How can a small protein grip a surface that is greasy in one place, acidic in another, and edged with exposed backbone? That is the problem posed by this site on ribosome maturation factor RimM from Actinomycetota.

Target: MEYVVARVGRPHGVRGEVTVEVRTDDPDTRFAPGAVLRTDPDRGPLTVATARWHNGTLLLTFQGVEDRTAVEGLRNTRLVVDLDDEADPDDDAWYPHQLQGLAAVTTTGTPLGTVKDLLTGGAQDVLVVTGTDGREVLVPFVTPLVPRVDVKRGKVVLSPPGGLFVELPGEPEE

Starting binder: SKKLMEELEKEFEKYKKEIEEKLKGVPPDDKVRALYEITKKIGKKNGYSQLMIQMLYIRFVDYFAPENGFRVEKFRRKHR

Co-folded model of the target and the binder:
Amino acid sequence: MEYVVARVGRPHGVRGEVTVEVRTDDPDTRFAPGAVLRTDPDRGPLTVATARWHNGTLLLTFQGVEDRTAVEGLRNTRLVVDLDDEADPDDDAWYPHQLQGLAAVTTTGTPLGTVKDLLTGGAQDVLVVTGTDGREVLVPFVTPLVPRVDVKRGKVVLSPPGGLFVELPGEPEE
Amino acid sequence: SKKLMEELEKEFEKYKKEIEEKLKGVPPDDKVRALYEITKKIGKKNGYSQLMIQMLYIRFVDYFAPENGFRVEKFRRKHR
Repeated sequence: MEYVVARVGRPHGVRGEVTVEVRTDDPDTRFAPGAVLRTDPDRGPLTVATARWHNGTLLLTFQGVEDRTAVEGLRNTRLVVDLDDEADPDDDAWYPHQLQGLAAVTTTGTPLGTVKDLLTGGAQDVLVVTGTDGREVLVPFVTPLVPRVDVKRGKVVLSPPGGLFVELPGEPEE
Repeated sequence: SKKLMEELEKEFEKYKKEIEEKLKGVPPDDKVRALYEITKKIGKKNGYSQLMIQMLYIRFVDYFAPENGFRVEKFRRKHR
């Protein structure tokens, strides 16, 4: 299973550096020189040549990618790794496929539906929930809306804005 | 569909600058909820389907609040 660890941002200078939007809690390991990353959209694997921090922003270069046109072509490319060699499932970590079938509930326990999928590789990770009415609800997979994932208890706790789920109506329409 | 995605990007670009101004002064942790209220108003004004509202909302969250969204690496913590 593949996961996004960064999104390539803007070119920095003329020496092949790009900013990256980090999506891993261990960027120093994931982007160490020599690391091989897959791309989405698929532009072939990229090997990190250099990595440095500048004012809280991670700057990468890739082996063989020095041309300004090639660097510009990487903008908005997602850097992806394969998790199939991941550790023992008895640890506190869990895979996105473990989310399928979990009960979706509010912070107060109100049933919202069942998790169908977690969509990755797009612009934003999206939790797909089949609501109690059978319709699919797309929930941005972000901490303010998904405060807790409890695979061991078979549930995901959501705090959605009013109106996103039919079970939680929003403000009246104007 | 290809037509829906083109309309999505067109509406995203149309409102991007307005949303930047509306988010001015909004704490980073509150942006996600503020973006849904903004997206609902845009949807009401334009008569968008619930699907279009949800897709537009996702697009705005990705652009304006990316720092709030990352959960995938939790699965990979033990592999560092």

All structures and outcomes here come from computation, and none has been measured. Residues numbered up to 80 are the binder's unless stated otherwise; higher numbers are the target's. Each trial is compared with the reference, the best design so far.

Trial 1. Is changing tyrosine 36 to leucine, phenylalanine 75 to arginine and arginine 76 to lysine harmful or helpful to the complex?

Result: Harmful, by prediction. In the reference, Tyr36 in helix 2 covers Pro161, Gly163 and Leu164. In the tail, Phe75 touches Trp94 and Pro96, while Arg76 has no lasting partner. The variant cannot be placed reliably, so the cause is uncertain.

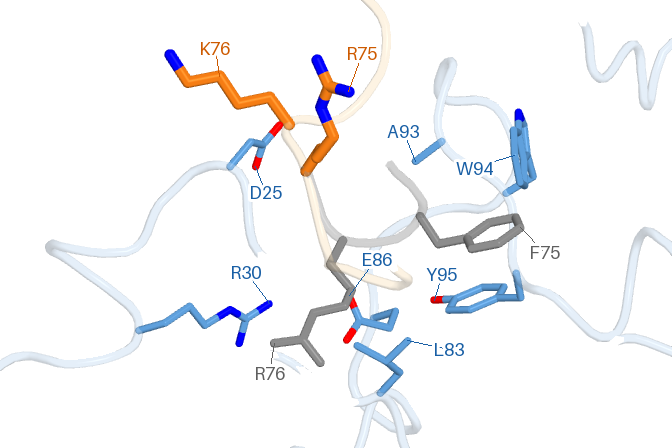
Phenylalanine 75 to arginine and arginine 76 to lysine, overlaid on the earlier pose near Trp94 and Tyr95, with old side chains gray, new ones orange and target residues blue. The close-ups each come from a single predicted structure, whose polar contacts are dashed; only those that persist from model to model count as bonds in the text.

Trial 2. Is predicted binding worse or better with tyrosine 36 to tryptophan, lysine 41 to arginine and glutamine 50 to histidine?

Result: Better, and this becomes the reference. Trp36 covers the same patch and adds a hydrogen bond to the Gly162 backbone, plausibly through its ring NH. In helix 3, His50 reaches Leu168, whereas glutamine grazed Gly163. Position 41 stays unengaged. The binder also shifts, so credit cannot be assigned singly.

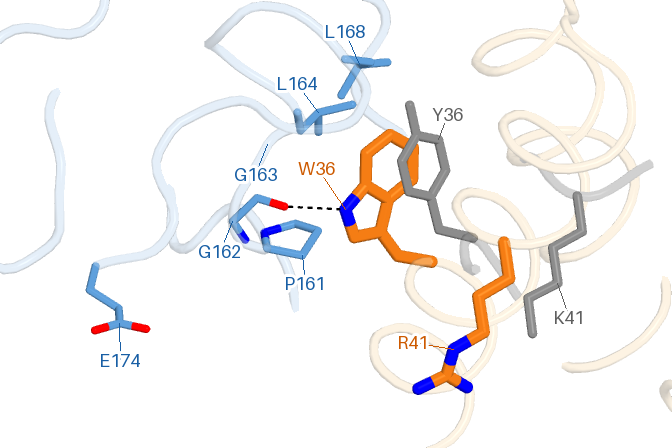
Tyrosine 36 to tryptophan and lysine 41 to arginine, with Pro161, Gly162 and Leu164.

Trial 3. Does changing tryptophan 36 to methionine, histidine 50 to valine and phenylalanine 70 to tyrosine reduce predicted binding?

Result: Yes, greatly. Met36 loses Gly163 and the Gly162 bond, and Val50 loses Leu168. Tyr70 gains extensive contact around Phe141 and Val146, evidently without compensating. Leucine and methionine at 36 both appear in setbacks, suggesting that this patch prefers a broad ring.

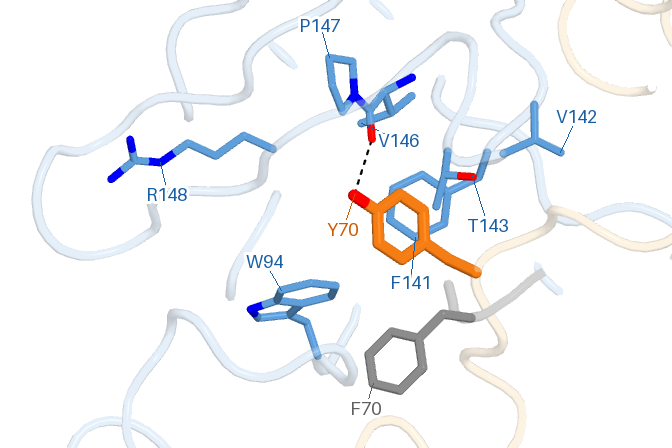
Phenylalanine 70 to tyrosine near Phe141 and Val146, with the old binder overlaid on the new pose.

Trial 4. What happens to predicted binding with glutamine 54 to arginine, tyrosine 57 to leucine and lysine 78 to alanine?

Result: It decreases sharply. The reference has Gln54 bonded to the Leu138 backbone, Tyr57 against Pro140 and Leu145, and Lys78 along Trp94 and Tyr95. No dependable pose emerges for the variant, so any of these could be responsible.

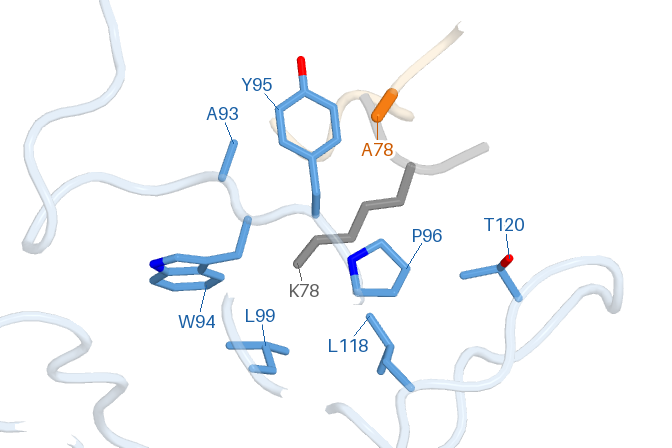
Lysine 78 to alanine near Trp94 and Tyr95, overlaid on the earlier pose.

Trial 5. Do arginine 71 to lysine, glutamate 73 to asparagine and phenylalanine 75 to tyrosine harm or help the modelled complex?

Result: Neither, so the reference stays. Lys71 gives up arginine's bond to the Val146 backbone, Tyr75 leaves Phe141, and position 73 remains unengaged. These tail contacts seem dispensable in this design.

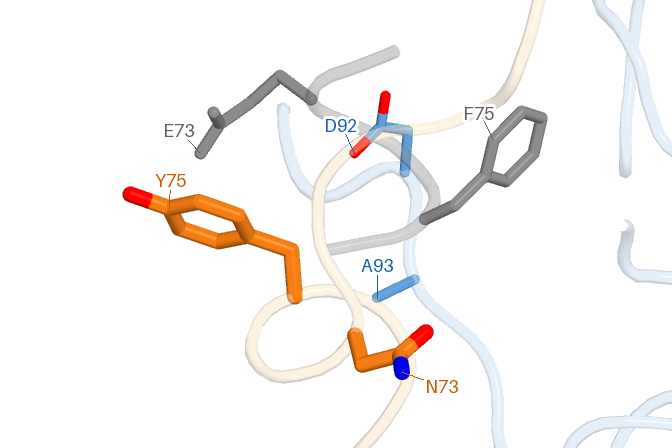
Phenylalanine 75 to tyrosine and glutamate 73 to asparagine near Asp92 and Ala93, with the old binder overlaid.

Trial 6. Is predicted binding worse or better with valine 32 to isoleucine, lysine 74 to methionine and phenylalanine 75 to methionine?

Result: About the same; none is kept. Ile32 preserves valine's nonpolar contacts with Val142, Pro144 and Leu145. Met74 loses a salt bridge to Asp92 and Met75 leaves Phe141, again suggesting a loosely held tail.

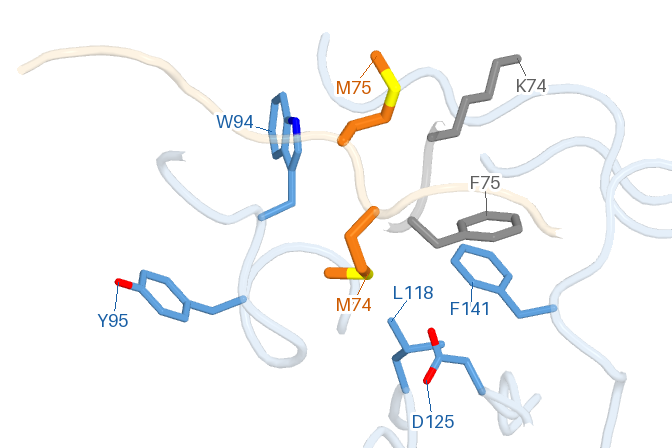
Phenylalanine 75 and lysine 74 to methionine near Trp94 and Phe141, with the old binder overlaid.

Trial 7. Does arginine 33 to histidine reduce predicted binding?

Result: Yes, it reduces it. From helix 2, Arg33 hydrogen-bonds to the backbones of Pro144 and Ser159 and to the serine side chain. Histidine retains only the Ser159 backbone bond, though it touches Pro144 and Pro161. Arginine's reach and multiple donors probably let it bridge these segments.

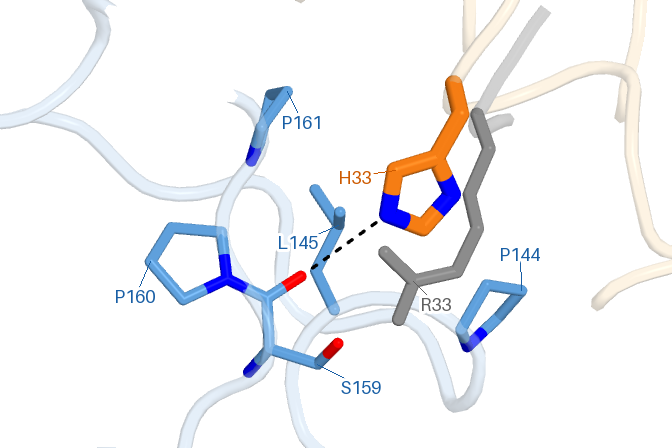
Arginine 33 to histidine, with Pro144, Ser159 and Pro161.

Trial 8. What happens to predicted binding with proline 66 to arginine?

Result: It increases, giving a new reference. Proline, in helix 3, had no stable contact, while arginine lies against Ala123. The binder shifts, bringing Gln54 to the Glu136 backbone while loosening other contacts. No salt bridge appears at 66, so repositioning or a more regular helix may explain the gain.

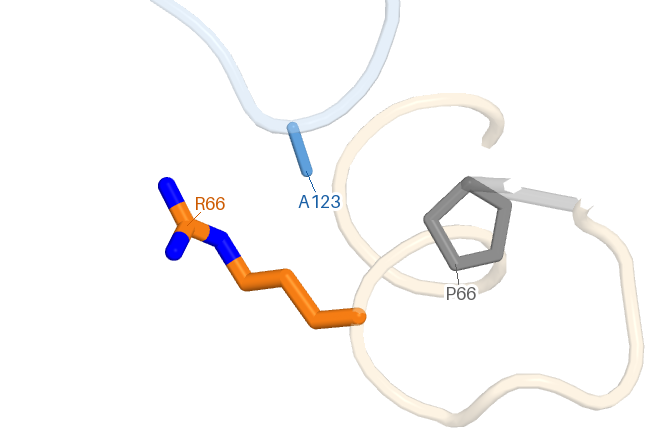
Proline 66 to arginine beside Ala123, with the old binder overlaid.

Trial 9. Is alanine 65 to isoleucine harmful or helpful to the modelled complex?

Result: Roughly neutral, and alanine stays. The larger side chain trades Ala123 for Gln124, so this helix 3 position seems to have room for bulk without rewarding it.

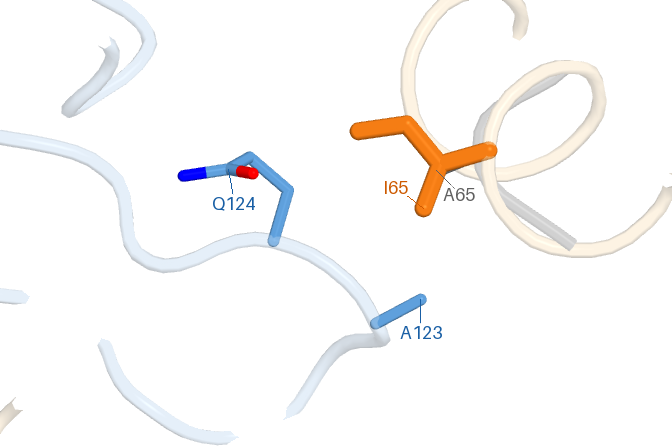
Alanine 65 to isoleucine near Ala123 and Gln124, with the old binder overlaid.

Trial 10. Is predicted binding worse or better with arginine 33 to lysine, aspartate 62 to leucine and lysine 78 to glycine?

Result: Much worse. Lys33 still bonds to the Ser159 side chain but loses arginine's backbone bonds, suggesting that charge alone is insufficient. Leu62 forfeits a bond to the Ala123 backbone, and Gly78 abandons Ala93, Trp94 and Tyr95. Each may contribute.

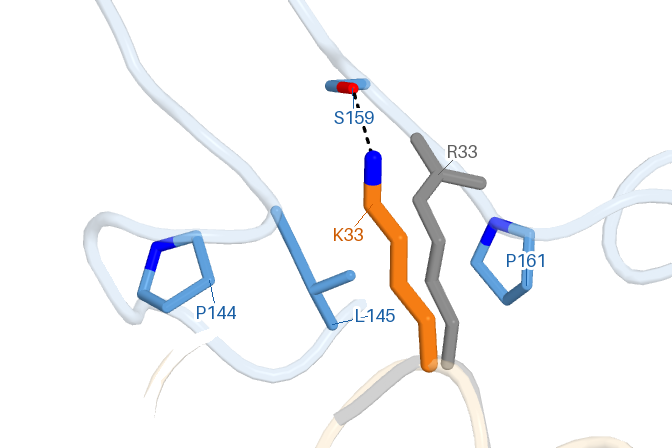
Arginine 33 to lysine near Pro144 and Ser159, with the old binder overlaid.

Trial 11. Does changing lysine 40 to glutamine, tyrosine 57 to valine and histidine 79 to methionine reduce predicted binding?

Result: Yes, greatly. Gln40 loses lysine's bond to the Gly162 backbone, and Val57 no longer reaches Pro140, whose ring likely suits an aromatic partner. Met79 exchanges the target's Asp25 and Asp26 for a backbone bond to Tyr95.

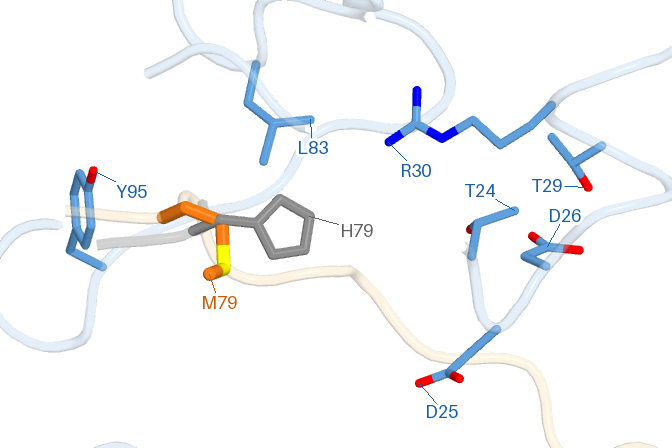
Histidine 79 to methionine, with the target's Asp25, Asp26 and Tyr95.

Trial 12. What happens to predicted binding with phenylalanine 75 to lysine, arginine 77 to isoleucine and lysine 78 to arginine?

Result: It increases, and all three carry forward. Lys75 retains much of phenylalanine's contact around Phe141, adding a backbone bond there and a salt bridge to Asp92. Ile77 trades a salt bridge with Asp125 for contact with Leu118, Thr120 and Phe141. Arg78 keeps lysine's neighbors, pairs with Asp91 and bonds to the Ala93 and Trp94 backbones. Together they plausibly match charge to the acidic loop and a hydrocarbon side chain to the greasy patch.

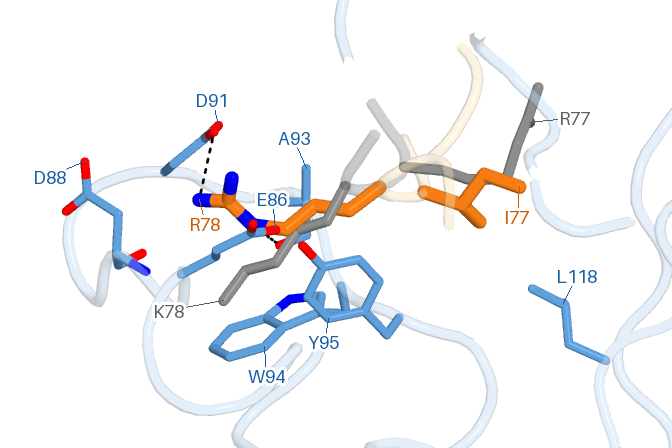
Lysine 78 to arginine and arginine 77 to isoleucine near Asp91, Trp94 and Leu118, with the old binder overlaid.

Trial 13. Do lysine 44 to arginine, valine 61 to leucine and lysine 74 to valine harm or help the modelled complex?

Result: Neither; the reference stands. Arg44 forms salt bridges with Glu167 and Glu171, where lysine only grazed the latter. Leu61 keeps Pro140 but loses Gln124, and Val74 also loosens from Gln124. Gains and losses may cancel.

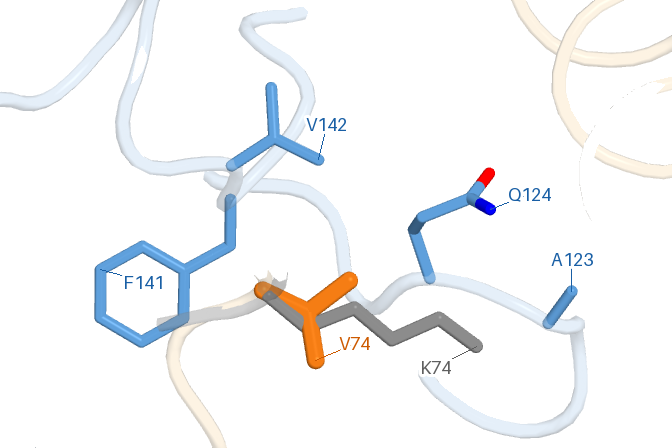
Lysine 74 to valine, with Gln124 and Phe141.

Trial 14. Is predicted binding worse or better with glutamine 54 to histidine, glutamate 73 to glutamine and lysine 74 to glutamate?

Result: Worse. His54 turns to Leu164, giving up bonds to the Glu136 and Leu138 backbones, a strand edge that glutamine's amide probably fits better. Gln73 holds Thr143 less fully, and Glu74 loosens from Gln124 while placing negative charge near Asp92.

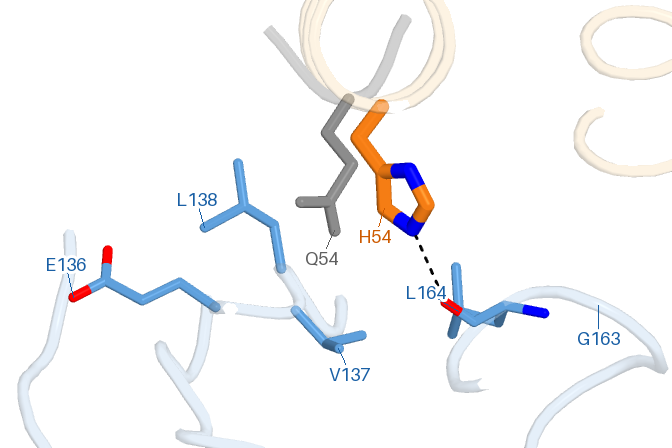
Glutamine 54 to histidine, with Glu136, Leu138 and Leu164.

Trial 15. Does changing isoleucine 58 to leucine, lysine 75 to tryptophan and arginine 78 to tryptophan reduce predicted binding?

Result: Yes, greatly. Leu58 keeps the same partners, Val126, Leu138 and Pro140. Trp75 reaches Arg148 and Val149, but the tryptophans remove the salt bridges to Asp92 and Asp91. Bulk apparently cannot replace charge here.

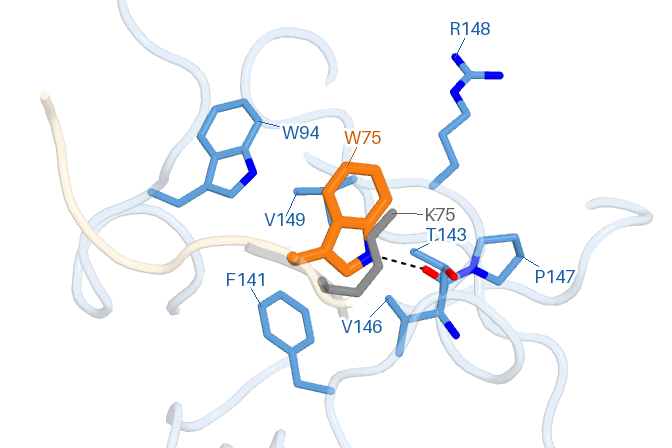
Lysine 75 to tryptophan, with Phe141, Val146 and Arg148.

Trial 16. What happens to predicted binding with lysine 44 to asparagine, histidine 50 to phenylalanine and arginine 78 to aspartate?

Result: It decreases. Asp78 loses the Asp91 salt bridge and is probably repelled by the acidic loop; Lys75 also lets go of Asp92. Phe50 meets Arg135 but loses the bonds histidine now makes to the Gly163 and Leu164 backbones. Asn44 gives up only a faint contact.

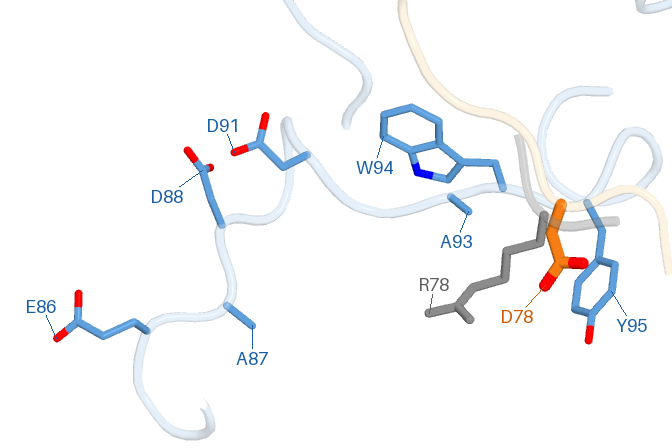
Arginine 78 to aspartate, with Asp91, Trp94 and Tyr95.

Trial 17. Do glutamate 37 to aspartate, histidine 50 to asparagine and tyrosine 57 to methionine harm or help the modelled complex?

Result: They harm it. Asn50, though polar, misses histidine's backbone partners, and Met57 only skims Pro140. Asp37 loses slight contact with Pro161 and Gly162. The rings at 50 and 57 seem the likelier losses.

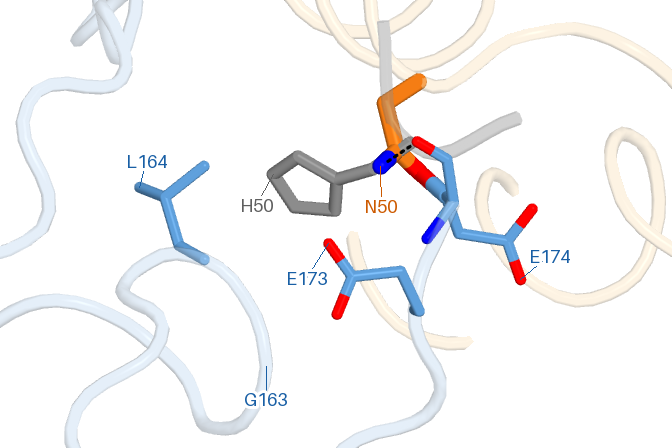
Histidine 50 to asparagine, with Gly163 and Leu164.

Trial 18. Is predicted binding worse or better with arginine 33 to alanine, lysine 40 to glutamine and glutamate 73 to isoleucine?

Result: Much worse. Ala33 loses arginine's hydrogen bonds, and Gln40 again misses Gly162. Ile73 preserves the main-chain bonds to Thr143, pointing suspicion toward helix 2.

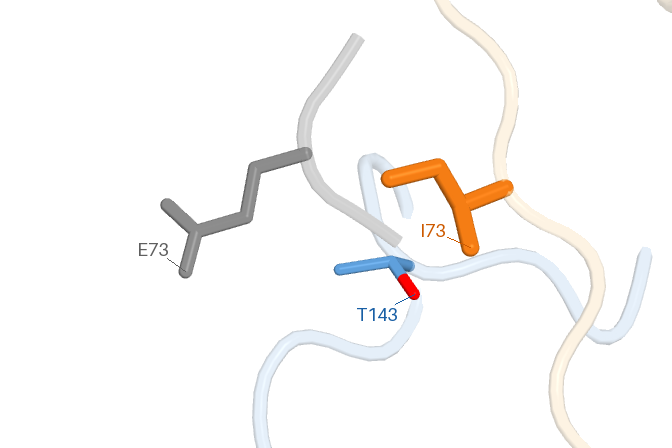
Glutamate 73 to isoleucine beside Thr143, with the old binder overlaid.

The best design is that of trial 12, which also carries the changes from trials 2 and 8. It has a confidently modelled interface and is predicted to bind far better than the start.

Final binder: SKKLMEELEKEFEKYKKEIEEKLKGVPPDDKVRALWEITKRIGKKNGYSHLMIQMLYIRFVDYFARENGFRVEKKRIRHR

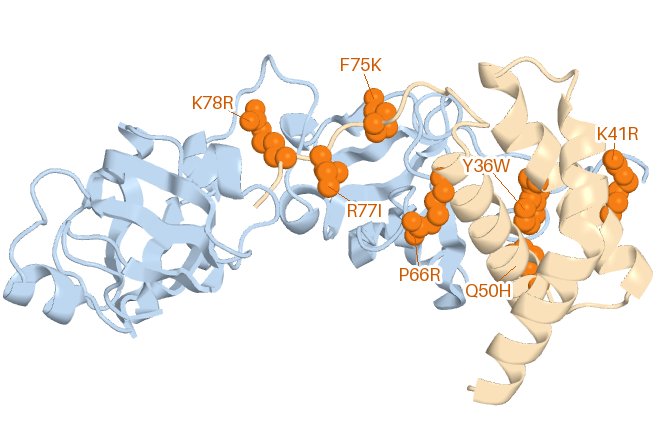
The final complex, with the target pale blue, the binder pale orange and side chains differing from the start as orange spheres.

What does this target want? On helix 2, the predictions favor arginine at 33 to bridge Pro144 and Ser159, with tryptophan at 36 and lysine at 40 addressing the Gly162 backbone. On helix 3, they favor histidine at 50 and glutamine at 54 for exposed backbone, tyrosine at 57 against Pro140, and arginine at 66. Aliphatic side chains at 32, 58 and 61 cover the surrounding nonpolar surface. In the tail, they favor positive charges at 75 and 78 facing Asp92 and Asp91, with a hydrophobic residue at 77.

The predictions argue against shortening Arg33, removing the rings at 36 or 57, and putting tiny, acidic or bulky aromatic residues at 78. Only the preferences at 33 and 66 rest on single changes; the others are inferred from combined changes and modelled contacts.